Q: The target is a glutaredoxin domain-containing protein from Oscillibacter: MRTPREEIAGNGAVKLCLYASACARNDFYLQRVEEESRELGLRCTVEKITAEDAVAALGFESVCQPSYCPGCRANHAALEDKDGLYLPVLTGNGKPLFWNVPPSDDQLRAALEQYL
The starting design is a 67-residue minibinder: GLEKFSPGIRAILEELKAEVAKSKDPEKLKRRLPPYKAFIIEAAASEGLSPDVVDSALDYAERQVRQ

Predicted structure:
């Protein structure tokens, strides 16, 4: 089981972790995090985490909200969005930056700029 | 041109069109095309759309990026 201390990067680099299930939308989100980090010249590591116990350790549910993935809505047809803490979650050095809904490119860039 | 597509496919293509309109980086757009194709394929599978419709949507997406 991973602990919050495992989310902290060493050597001055920021550790970015994307907690997300496998799907096209989450794969795109990971790509966007990598793109923005690279464009900013950010010293970082980027890791995607799917392990349910790691997600639970953050205090989040190991599922996305039904409205998150319009293109695969049939997989969520029986569920309504609910208040709460859901995937995907992006953390920086163990601190949640965004959750439930991925940020816009501008929001993502602004958040990552804090680590420059 | 988008009226011929289902609401789910239209939403994905509108999202891509908005990104194309906003972007000033052609290489970034090219890297983002495969994700949008994956969104189309997933949506089409869930809606039971014919291969011809899927091919049309994929063609449309490609044209938006490679202009």
């Amino acid at each position: 089981m991973r602990t919050p201390r495992e989310e902290i990067a060493g050597n001055g680099a920021v550790k970015l972790c994307l907690y997300a299930s496998a799907c096209a939308r989450n794969d795109f989100y990971l790509q966007r995090v990598e793109e923005e980090s690279r464009e900013l010249g950010l010293r970082c590591t980027v890791e995607k985490i799917t392990a349910e116990d790691a997600v639970a350790a953050l205090g989040f549910e190991s599922v996305c909200q039904p409205s998150y993935c319009p293109g695969c809505r049939a997989n969520h047809a029986a569920l309504e969005d609910k208040d709460g803490l859901y995937l995907p979650v992006l953390t920086g050095n163990g601190k949640p930056l965004f959750w439930n809904v991925p940020p816009s490119d501008d929001q993502l860039r602004a958040a990552l700029e804090q680590y420059l | 041109g988008l009226e011929k597509f289902s609401p789910g496919i239209r939403a994905i293509l509108e999202e891509l069109k908005a990104e194309v309109a906003k972007s000033k980086d052609p290489e970034k757009l090219k890297r983002r095309l495969p994700p949008y194709k994956a969104f189309i394929i997933e949506a089409a599978a869930s809606e039971g759309l014919s291969p011809d419709v899927v091919d049309s949507a994929l063609d449309y997406a490609e044209r938006q990026v490679r202009q």
Where do they meet?

A: The binder's second helix lies against target Ala24, Arg25, Phe28, Gln31 and Gly71, with salt bridges to target Glu35, Glu36, Glu39 and Asp105. All structures and binding effects here are predictions, not experimental findings. Each step changes the template, the best binder so far.

Q: Binder Glu15, in helix 1, forms a salt bridge with target Arg25; Ala38, in helix 2, grazes target Ala24. Is it true that p.Glu15Asp with p.Ala38Leu would impair predicted recognition?

A: True, and severely. No reliable pose emerges. Aspartate may fall short of the arginine, or leucine may crowd the interface.

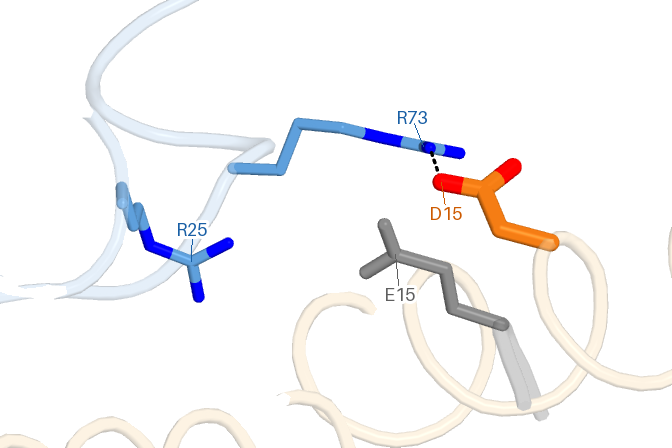
Binder p.Glu15Asp near target Arg25 and Arg73, with the old side chain gray, the new orange and target residues blue. Here and below, any dashes link polar atoms that lie close in one sampled model; the discussion ignores those that don't recur across predictions.

Q: Binder Glu47 (helix 2) and Glu62 (helix 3) lack steady target contacts. Does p.Glu47Leu with p.Glu62Asp impair predicted binding?

A: No, it improves it, and this becomes the template. Leu47 rests against target Asn75, Asp62 stays clear, and binder Arg32 gains a salt bridge with target Glu36. The added packing may help, though neither substitution is tested alone.

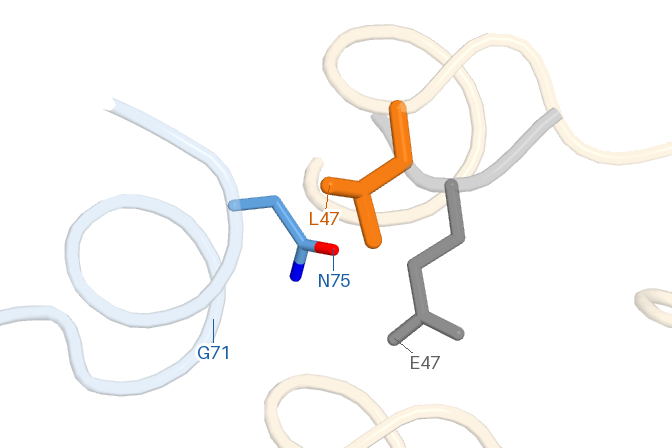
Binder p.Glu47Leu with target Gly71 and Asn75.

Q: Binder Gly8, in helix 1, brushes target Pro70 and Asn75; Pro35, in helix 2, sits on target Phe28. What consequence do p.Gly8Phe and p.Pro35Thr have together?

A: Predicted binding becomes much weaker, with no dependable placement. The new ring may lack room, or threonine may suit Phe28 poorly.

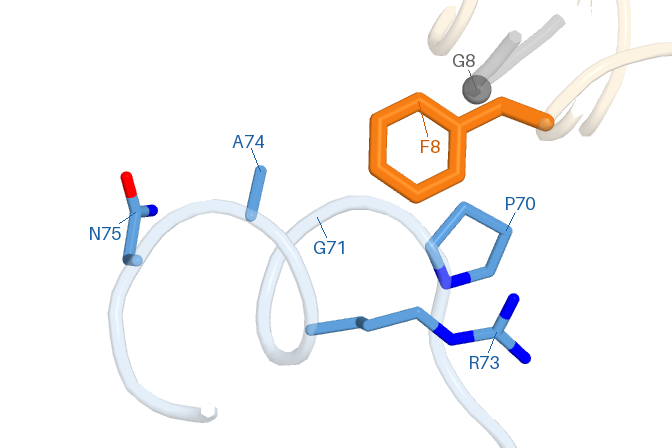
Binder p.Gly8Phe near target Pro70, Gly71 and Asn75.

Q: Binder Phe39, in helix 2, lies against target Ala24, Arg25 and Phe28. How does p.Phe39Ile fare against the template?

A: It fares better in the prediction and is carried forward. Isoleucine keeps all three contacts, and binder Glu42 now reaches target Cys23. The smaller hydrophobic side chain probably lets the helix settle more snugly.

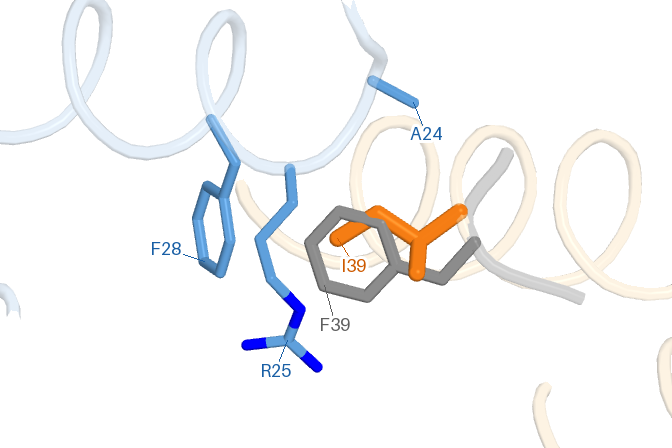
Binder p.Phe39Ile with target Ala24, Arg25 and Phe28.

Q: Binder Arg32, in helix 2, leans on the target's Phe28 and Arg32 and pairs with its Glu35 and Asp105; binder Pro35 also meets Phe28. Would p.Arg32Phe with p.Pro35Leu be expected to bind less well?

A: Yes, far less well, and the pose is uncertain. Phenylalanine cannot form salt bridges, a plausible cause, though leucine may contribute.

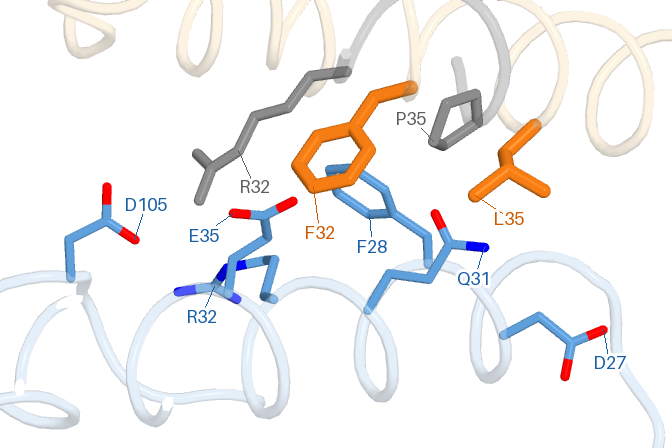
Binder p.Arg32Phe and p.Pro35Leu near target Phe28, Glu35 and Asp105.

Q: Binder Glu42, in helix 2, contacts target Cys23 and Ala24 and hydrogen-bonds to the latter's backbone. How does predicted binding shift with p.Glu42Asn plus p.Arg32Val, at the arginine bridging target Glu35 and Asp105?

A: It shifts sharply downward, leaving no trustworthy pose. Valine has no charge and asparagine is shorter than glutamate, so two polar anchors may go at once.

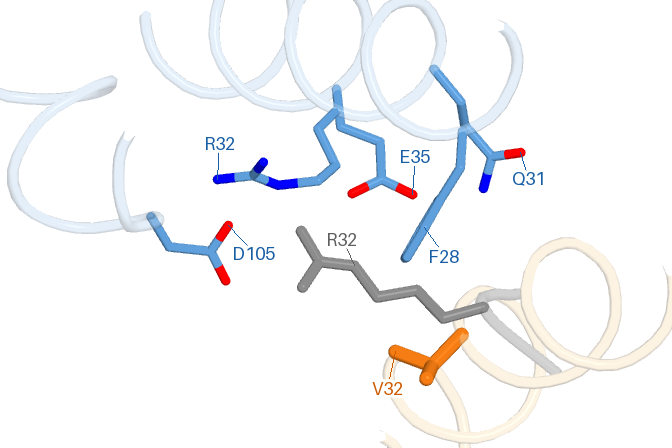
Binder p.Arg32Val, laid onto the earlier design's pose, near target Phe28, Glu35 and Asp105.

Q: In helix 2, binder Arg31 has a backbone hydrogen bond with target Gln31 and a salt bridge with target Glu35; Ser46 skims target Cys72. Is it true that p.Arg31Gln with p.Ser46Gly would impair predicted recognition?

A: Not true; it stays about steady, and the template stands. The hydrogen bond and light Cys72 contact persist. The salt bridge disappears, suggesting it is dispensable.

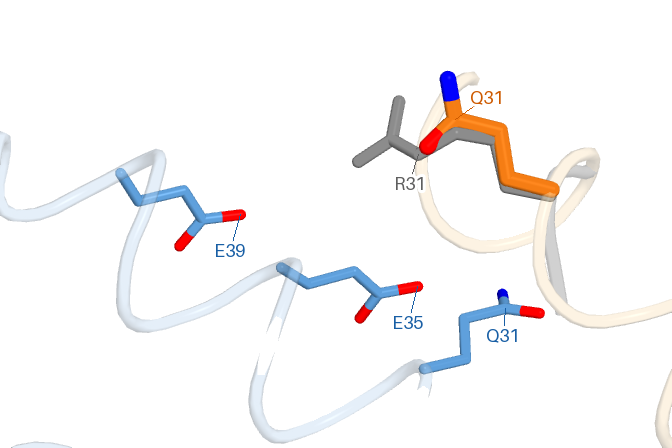
Binder p.Arg31Gln with target Gln31, Glu35 and Glu39.

Q: Binder Ile12, in helix 1, lightly meets target Arg25 and Gly71; Arg31 engages target Gln31 and Glu35. Does p.Ile12Leu with p.Arg31Lys impair predicted binding?

A: Yes, greatly. Leu12 only brushes Arg25, and Lys31 keeps the backbone bond without the salt bridge. Losing that bridge is tolerated in the previous step, so the contacts leave this drop unexplained.

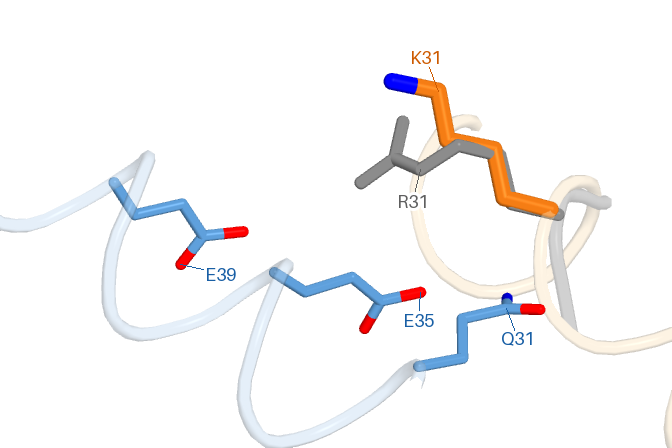
Binder p.Arg31Lys with target Gln31, Glu35 and Glu39.

Q: Binder Glu42 rests on target Cys23 and bonds to the Ala24 backbone. What consequence does p.Glu42Arg have alone?

A: Predicted binding becomes much weaker. Arginine makes only glancing contact with Ala24, losing the packing and hydrogen bond. This spot probably wants an acceptor for a backbone NH, which glutamate supplies and arginine cannot.

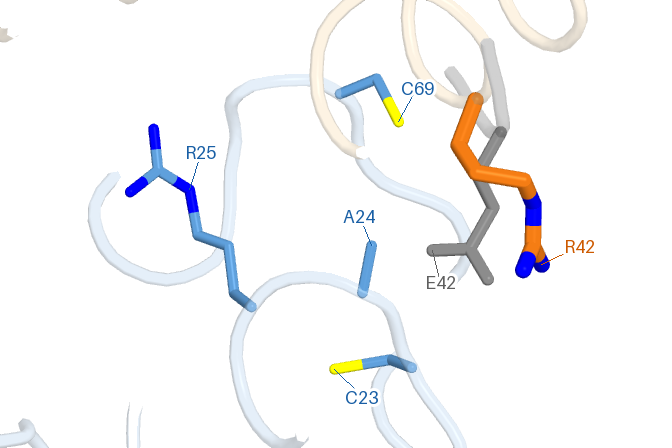
Binder p.Glu42Arg near target Cys23, Ala24 and Arg25.

Q: Binder Ile12 grazes target Arg25 and Gly71; Val53, in helix 3, has no lasting target contact. How does p.Ile12Trp with p.Val53Glu fare?

A: It fares better in the prediction and becomes the template. Trp12 lies against Arg25, which loses its salt bridge with binder Glu15. Binder Ala43 gains target Pro70, while Glu53 stays off the interface. An indole suits an arginine neighbor, but the two substitutions cannot be credited separately.

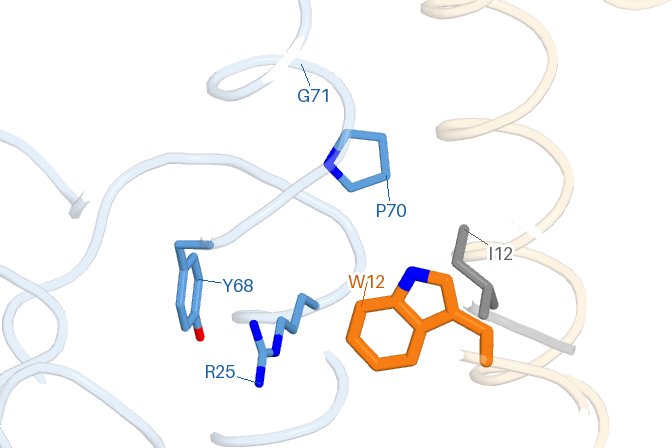
Binder p.Ile12Trp with target Arg25, Tyr68, Pro70 and Gly71.

Q: Binder Pro35 sits on target Phe28. Would p.Pro35Met be expected to bind less well?

A: No, about as well, so proline stays. Methionine keeps Phe28 and adds target Asp27 and Gln31. Proline is apparently not essential, and the extra contacts bring no clear gain.

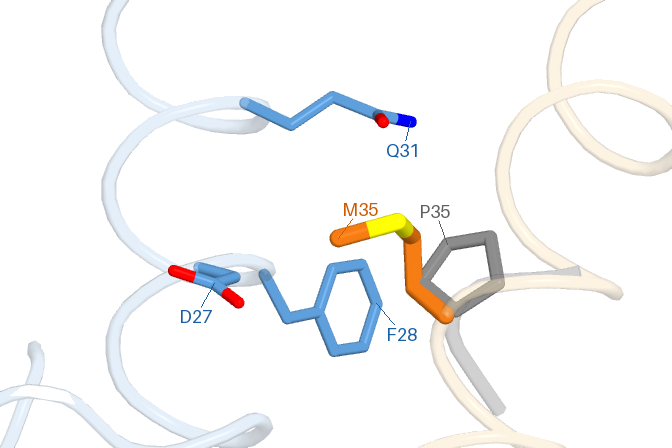
Binder p.Pro35Met with target Asp27, Phe28 and Gln31.

Q: Binder Arg32 bridges target Glu35 and Asp105 and, like its helix 2 neighbor Tyr36, touches target Phe28. How does predicted binding shift with p.Arg32Lys and p.Tyr36Leu?

A: It shifts far downward. Both still meet Phe28, but Lys32 keeps only the Asp105 bridge and loses contact with target Arg32. Arginine's broader charged group, tyrosine's ring, or both may matter.

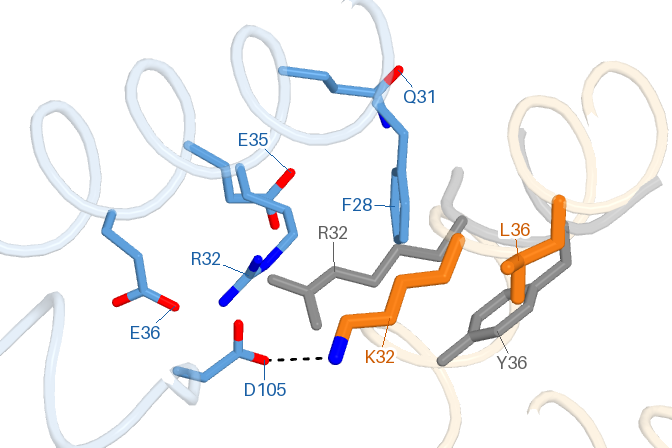
Binder p.Arg32Lys and p.Tyr36Leu near target Phe28, Glu35 and Asp105.

Q: Binder Pro35 and Ile39 share target Phe28, and Ile39 also covers target Ala24 and Arg25. Is it true that p.Pro35Asn with p.Ile39Arg would impair predicted recognition?

A: True, severely, and no convincing pose remains. Two nonpolar contacts turn polar, and a positive charge beside target Arg25 may add repulsion.

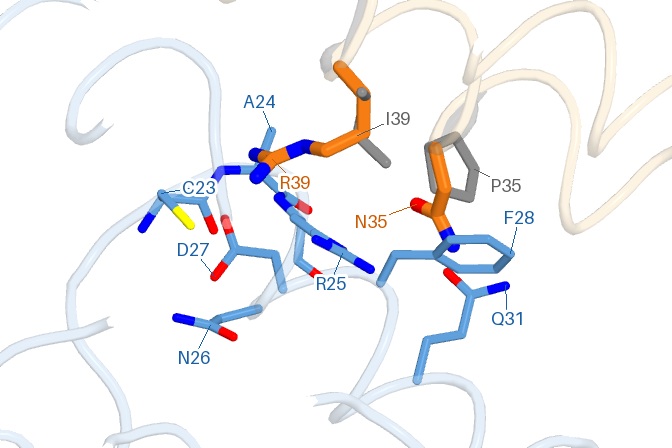
Binder p.Ile39Arg and p.Pro35Asn, laid onto the earlier design's pose, near target Ala24, Arg25 and Phe28.

Q: At those same two positions on target Phe28, does p.Pro35Asn with p.Ile39Tyr impair predicted binding?

A: Yes, greatly. Asn35 keeps Phe28 and hydrogen-bonds to target Gln31. Tyr39 retains Arg25 but trades Ala24 and Phe28 for target Pro70. The ring may be too bulky, though asparagine could share the blame.

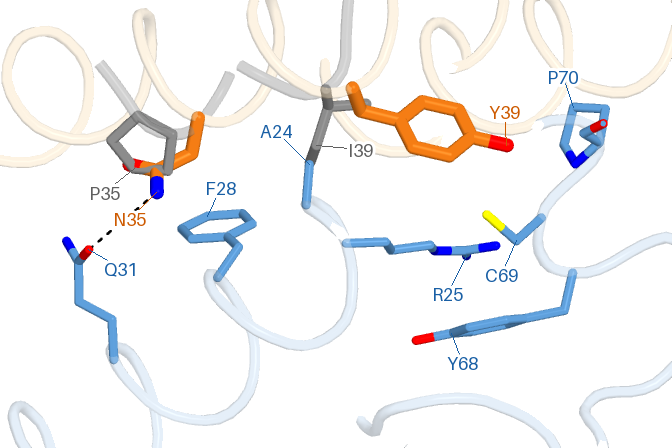
Binder p.Ile39Tyr and p.Pro35Asn near target Arg25, Phe28, Gln31 and Pro70.

Q: Binder Lys17, in helix 1, makes no steady target contact. What consequence does p.Lys17Arg have?

A: Essentially none; predicted binding is unchanged and the template stands. Arginine also stays clear of the target and preserves the charge, which likely explains it.

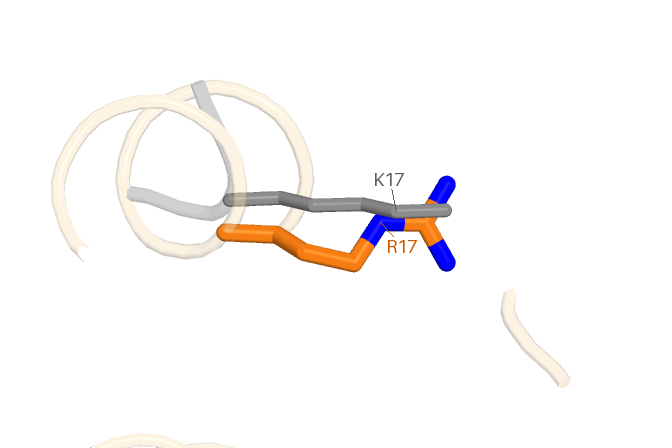
Binder p.Lys17Arg, with no target residue close enough to draw.

Q: In the current template, binder Ser46 nestles against target Gly71 and hydrogen-bonds to its backbone. How does p.Ser46Trp fare?

A: It fares worse in the prediction. Tryptophan still contacts Gly71 but loses the hydrogen bond. A small residue probably fits better here, consistent with glycine being tolerated earlier.

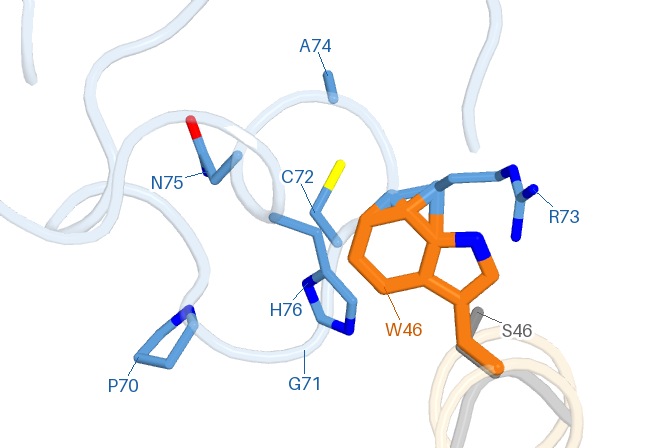
Binder p.Ser46Trp near target Pro70, Gly71 and Cys72.

Q: Binder Arg32 pairs with target Glu35 and Asp105; Ile39 covers target Ala24, Arg25 and Phe28. Would p.Arg32Pro with p.Ile39Leu be expected to bind less well?

A: Yes, far less well, with no reliable pose. Proline removes the charge and may distort helix 2, so leucine's own effect is unknown.

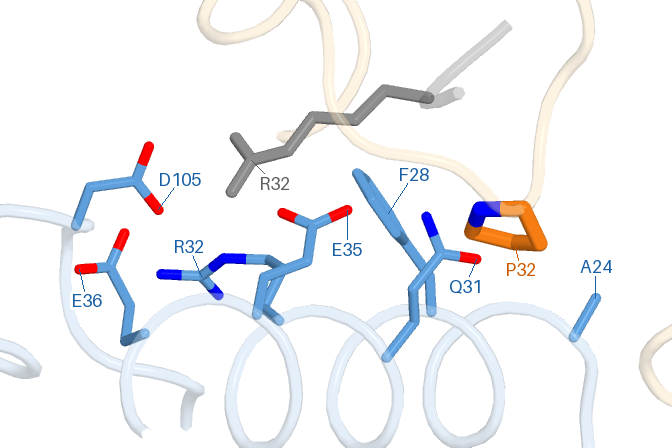
Binder p.Arg32Pro, laid onto the earlier design's pose, near target Phe28, Glu35 and Asp105.

Q: Binder Ile39 has those three contacts, and Ser46 bonds to target Gly71. How does predicted binding shift with p.Ile39Phe and p.Ser46Glu?

A: It shifts steeply downward. Phe39 keeps the same partners, but Glu46 loses the hydrogen bond and only skims Gly71, while binder Ala43 leaves target Pro70. Both may hurt, since isoleucine outperforms phenylalanine earlier.

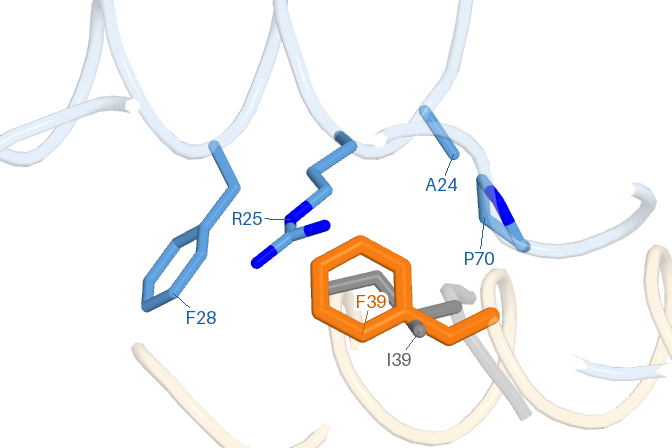
Binder p.Ile39Phe with target Ala24, Arg25, Phe28 and Pro70.

Q: Which design is best overall?

A: The template carrying p.Ile12Trp, p.Phe39Ile, p.Glu47Leu, p.Val53Glu and p.Glu62Asp. It is predicted to bind far better than the start, with a confidently modelled interface: GLEKFSPGIRAWLEELKAEVAKSKDPEKLKRRLPPYKAIIIEAAASLGLSPDEVDSALDYADRQVRQ

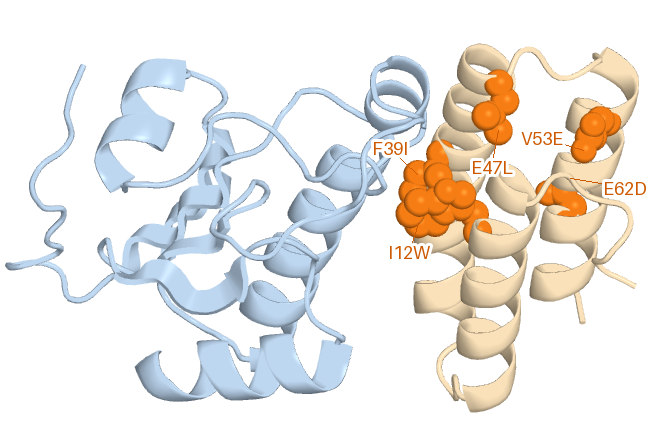
The final complex, target pale blue and binder pale orange, with side chains that differ from the start as orange spheres.

Q: What does this target want from a binder?

A: The predictions favor an interface carried by helix 2. Binder position 39 suits a compact hydrophobe, isoleucine, against target Ala24, Arg25 and Phe28. Proline or methionine at 35 and Tyr36 also cover Phe28. Binder Glu42 holds the target's Ala24 backbone, and a small Ser46 holds that of Gly71. Binder Arg32 bridges target Glu35 and Asp105; every variant replacing it scores far worse, though each carries a second substitution. From helix 1, Trp12 against target Arg25 appears favorable, with the same caveat.

The predictions argue against arginine at binder position 42, large side chains at 46, aromatic or charged ones at 39 and, less certainly, any replacement of binder Arg32.